The target is cyanophycinase, a bacterial enzyme that breaks down the storage polymer cyanophycin. Its site combines hydrophobic strands with flanking helices and polar loops.

Target sequence: MEAKAADILDDAAGIFFTGGDQLRISSQIGDTPIEKMVRRIHLRGGVVAGTSAGASVMSETMLVRGASQESHRIGDLHMAPGLGLIRDVIIDQHFAERGRIGRLLGAVAQNPRVLGIGIDEDTAIILEGESFRVHGSGAVYIVDGAGITHSNIAEASPERTLSIHDVRLHGLSAGDGYDLKQRTPLVAEETF

Starting minibinder, 64 residues: DEAAARLIRELLRVIAERLARSSVIIFVNLSEEDEEPFAREAERLREQGYPLRVIDFDGRRRRR

The binder's first strand runs between target segments Gly46–Ser52 and Asp122–Leu127, pairing with both, and its second pairs with Gly14–Thr18. Two binder helices pack alongside. All structures and binding outcomes here are computed, not measured. Each step mutates the best design so far, called the reference.

## Step 1

With L7Q/V28T/A42V, the binder is predicted to bind far more loosely. No reliable pose emerges. Binder Leu7 and Val28 originally pack on target Ala124, and binder Ala42 on target Phe16. Added polarity or crowding could each be responsible.

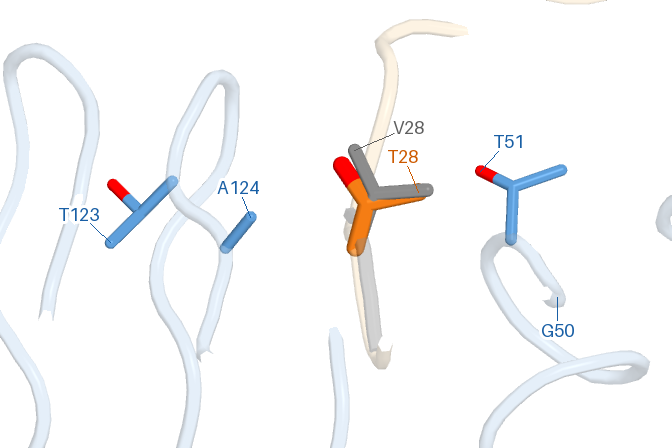
V28T near target Gly50, Thr51, Thr123 and Ala124, with the old side chain gray, the new one orange and target residues blue. Each close-up shows one of several predicted models, with close polar atoms joined by dashes; only those that persist from model to model count as bonds in the text.

## Step 2

The L19Q/A20V variant performs worse than the reference in the prediction. Binder loop residue Leu19 covers target Ala13 and Val47, whereas glutamine finds no stable partner. Binder Val20 gains packing on target Gly45, apparently too little to compensate.

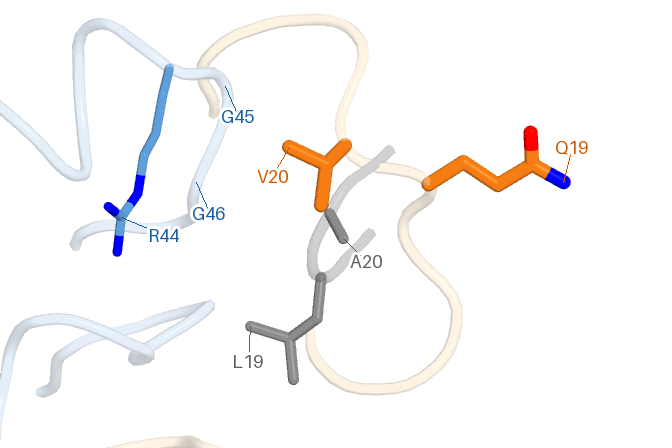
L19Q/A20V near target Arg44, Gly45 and Gly46, with the old binder overlaid on the new pose.

## Step 3

Upon S23R, the modelled complex is more favorable, and this variant becomes the reference. Just before the first strand, binder Arg23 keeps serine's backbone hydrogen bond to target Gly45 and adds packing on target His42. Its longer reach probably explains the gain.

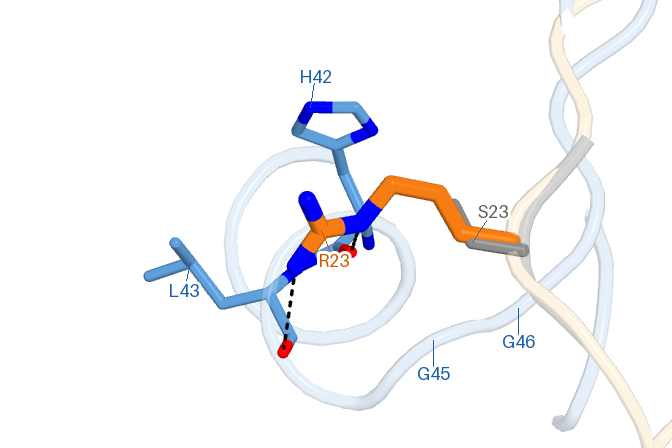
S23R beside target His42, Leu43, Gly45 and Gly46.

## Step 4

For R23S/R53Y/D58N, the prediction is impaired binding. Binder Ser23 hydrogen-bonds to target His42 but no longer packs on it. In the second strand, Tyr53 trades a salt bridge with target Asp11 for packing on Ile8, Leu9 and Ala12. Binder Asn58 loses a hydrogen bond to target Gly20. Undoing S23R plausibly contributes.

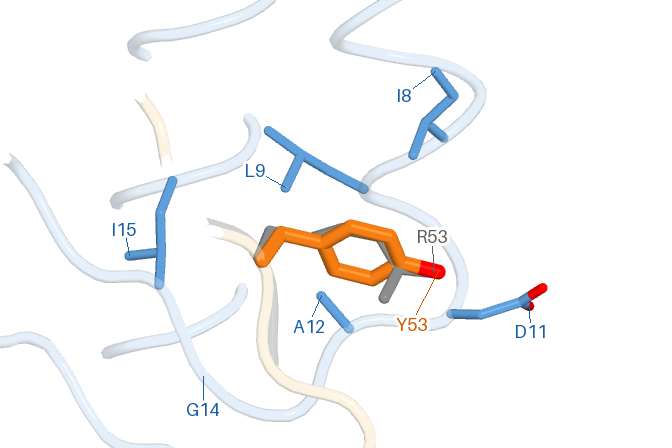
R53Y among target Ile8, Leu9, Asp11 and Ala12.

## Step 5

With A4K/D34Y/E35S/D56H, predicted binding is down. Binder Lys4 gains a salt bridge with target Asp122, Tyr34 removes a like charge near it, and His56 still packs on target Thr18. However, binder Ser35, in the second helix, hydrogen-bonds to target Thr51 instead of Ser52, which may offset the improved electrostatics.

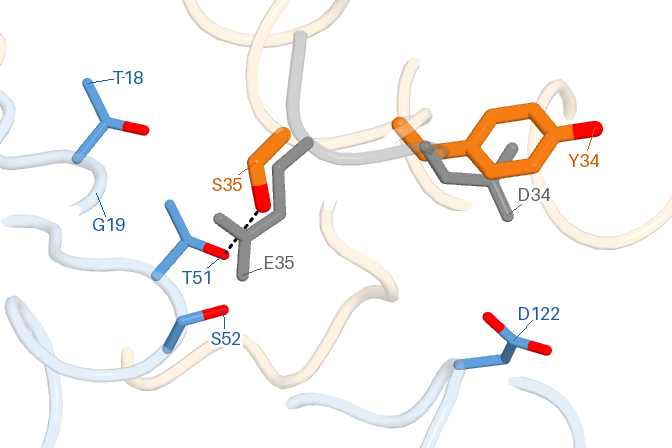
E35S and D34Y near target Thr51, Ser52 and Asp122.

## Step 6

The computed binding outlook for L19M/R23A/L30A is strongly negative. The binder has no dependable pose. Alanine is too short to reproduce binder Arg23's packing on target His42, and methionine may fit target Ala13 and Val47 less well than leucine. Binder Leu30 had only marginal contact.

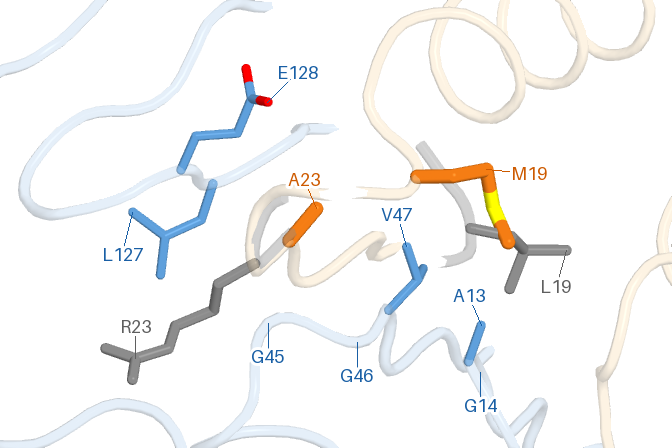
R23A and L19M near target Ala13, Gly45, Val47 and Glu128.

## Step 7

Once L11V/L30R/P51K/F57Q is introduced, the binder is expected to bind much more loosely. Its placement is again uncertain. Before mutation, binder Leu11 packs on target Ala124 and Ile126, Pro51 on Ala13, and Phe57 on Phe17, Ile25 and Ile29. Several hydrophobic contacts change together, so no single cause stands out.

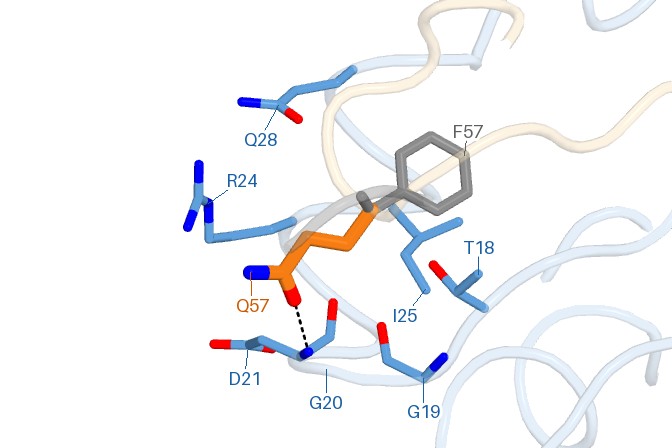
F57Q near target Thr18, Arg24, Ile25 and Gln28.

## Step 8

Against the target, R18A/S22A is predicted to perform far worse than the reference. Ala18, in the binder's first helix, cannot form arginine's salt bridge with target Glu128. Binder position 22 only grazes the target with either residue, making the lost charge pair the likelier cause.

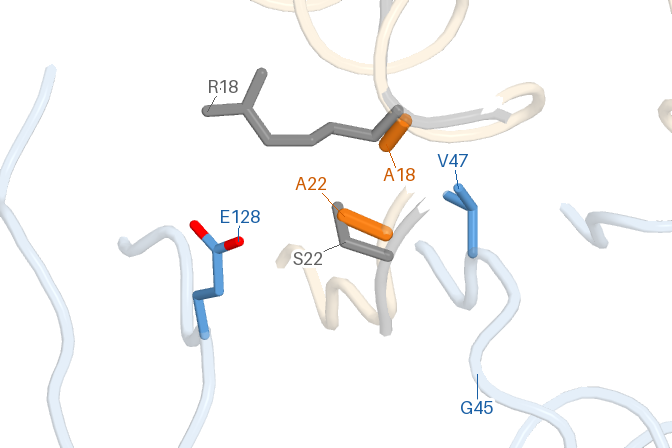
S22A and R18A near target Gly45, Val47 and Glu128.

## Step 9

Upon D1S/I25D/N29T, the complex is computed to be more favorable, giving a new reference. In the binder's first strand, Asp25 gives up packing on target Leu85 but hydrogen-bonds to His42. Binder Thr29 gains a hydrogen bond to target Gln93 and loses one to the Asp120 backbone. Binder Ser1 removes a negative charge near target Asp122. Better polar matching may explain the gain, though no mutation is isolated.

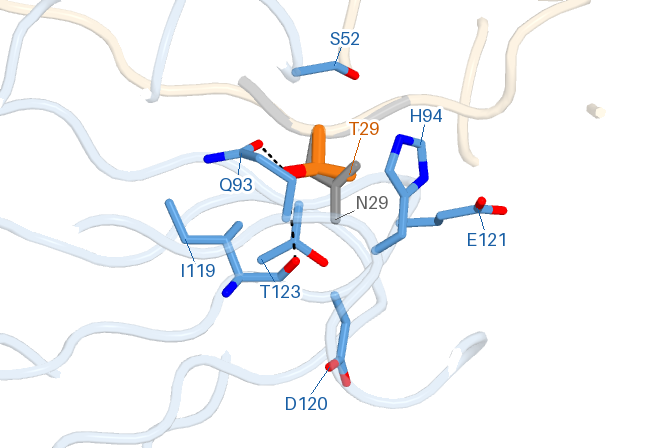
N29T among target Gln93, His94, Ile119 and Asp120.

## Step 10

The prediction for A20G/R61I is improved binding, and both mutations are carried forward. In the binder's tail, Arg61 has no lasting contact, whereas Ile61 packs on target helix residues Ala5 and Leu9. This hydrophobic contact is the likelier contributor, since binder position 20 remains only loosely near target Ala13.

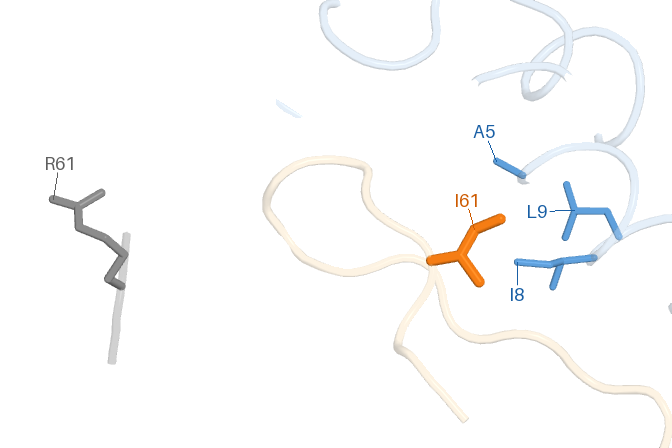
R61I near target Ala5, Ile8 and Leu9, with the old binder overlaid on the new pose.

## Step 11

For I15V/V24F/D25E/A39L, computed binding is sharply down. The pose changes: binder Phe24 and Glu25 leave their strand partners, target Val48 and Leu127, for the region around Gly14. Binder Val15 still packs on target Val47, while Leu39 loses alanine's contact with target Thr18. The larger strand residues may not fit the original arrangement.

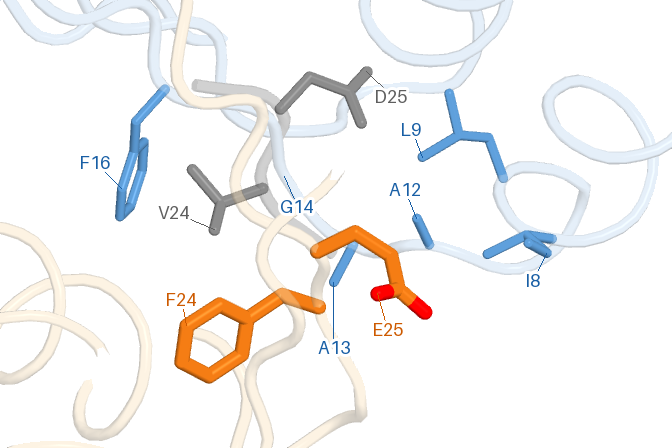
D25E and V24F near target Ile8, Leu9, Ala12 and Gly14, with the old binder overlaid on the new pose.

## Step 12

The modelled outlook for S1D/L19I/F57W is strongly negative. The binder adopts another pose, in which Trp57 packs on target Arg24 and Gln28 without the earlier backbone hydrogen bond to Thr18. Binder Ile19 retains leucine's partners, and Asp1 has no stable contact. Tryptophan's bulk is a possible cause.

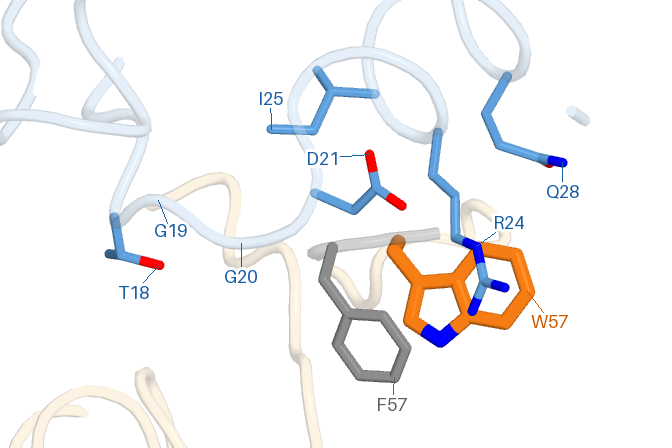
F57W near target Thr18, Arg24, Ile25 and Gln28.

## Step 13

With D25T/L30Y, the binder is predicted to bind far more loosely. Binder Thr25 loses the hydrogen bonds to target His42 and Leu127, and binder Arg23 parts from target Gly45. Binder Tyr30, in the loop after the first strand, now contacts target Thr18 and Arg24. This suggests a displaced strand, which either mutation could cause.

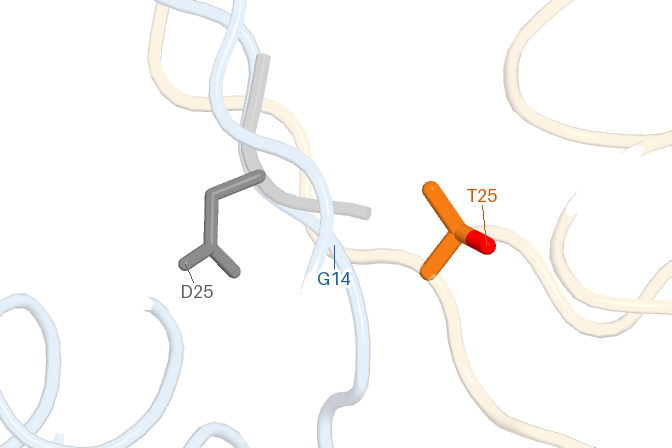
D25T near target Gly14, with the old binder overlaid on the new pose.

## Step 14

E35S alone performs far worse than the reference in the prediction. Binder Glu35 hydrogen-bonds to target Ser52, while the shorter serine makes no lasting contact. Binder Val28 also loses packing on target Thr51. Glutamate's reach probably steadies this region, consistent with step 5.

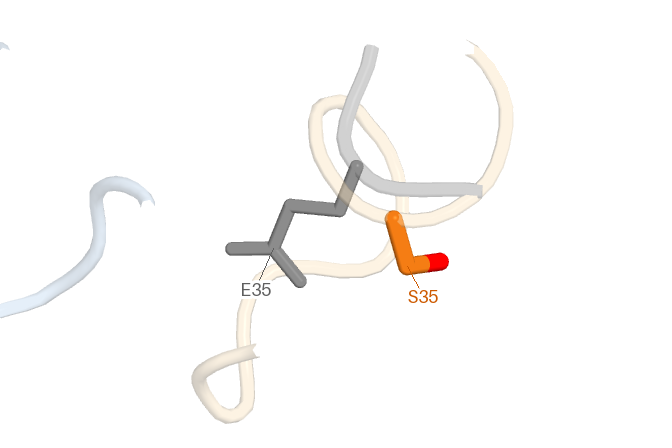
E35S with the old binder overlaid on the new pose and no target residue close enough to draw.

## Step 15

Upon V24L/F38M/F57S/R63G, the predicted complex is more favorable, and the mutations are kept. Binder Leu24 preserves strand pairing and adds packing on target Ile126. Binder Met38 retains phenylalanine's contacts with target Phe16 and Thr51. Binder Ser57 keeps the backbone hydrogen bond to target Thr18 and touches Ile25, while position 63 remains unengaged. Fuller packing at position 24 is a plausible but unseparated contributor.

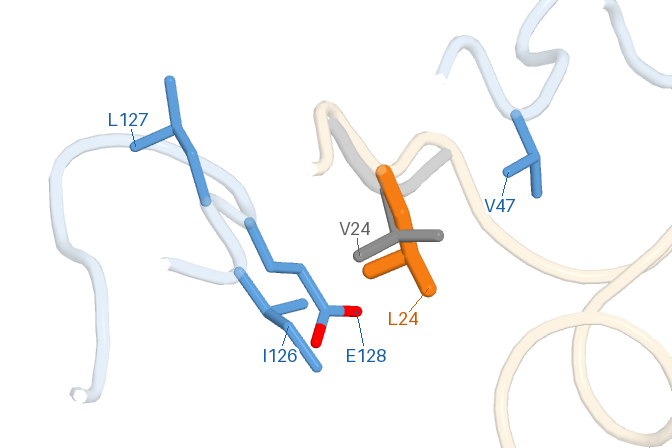
V24L among target Val47, Ile126, Leu127 and Glu128.

## What the predictions favor

The best design carries D1S/A20G/S23R/V24L/I25D/N29T/F38M/F57S/R61I/R63G. It has a confidently modelled interface and is predicted to bind far better than the starting design.

Final sequence: SEAAARLIRELLRVIAERLGRSRLDIFVTLSEEDEEPMAREAERLREQGYPLRVIDSDGRIRGR

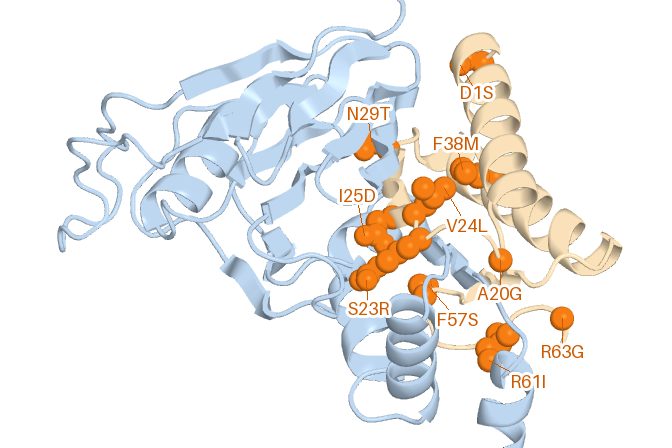
The final complex, with the target pale blue, the binder pale orange and side chains that differ from the start as orange spheres.

The predictions favor a binder whose strands, at positions 24–29 and 51–55, pair with the target's backbone. Hydrophobic side chains accompany that pairing: binder Leu24, Ile26, Phe27 and Val28 along the first strand, Leu7 and Leu11 against target Ala124, Leu19 against Ala13 and Val47, and Ile61 against Leu9.

Single mutations give the clearest support to two long side chains: binder Arg23 against target His42, and binder Glu35 reaching target Ser52. Combined mutations also point to binder Arg18 opposite target Glu128, Asp25 beside His42, and Thr29 beside Gln93.

The predictions argue against shortening binder residues 18, 23 or 35. With less certainty, they disfavor polar replacements at 7, 19 and 28, and large aromatics at 24 or 30. At position 57, serine is accommodated, whereas tryptophan accompanies a changed pose and much weaker predicted binding.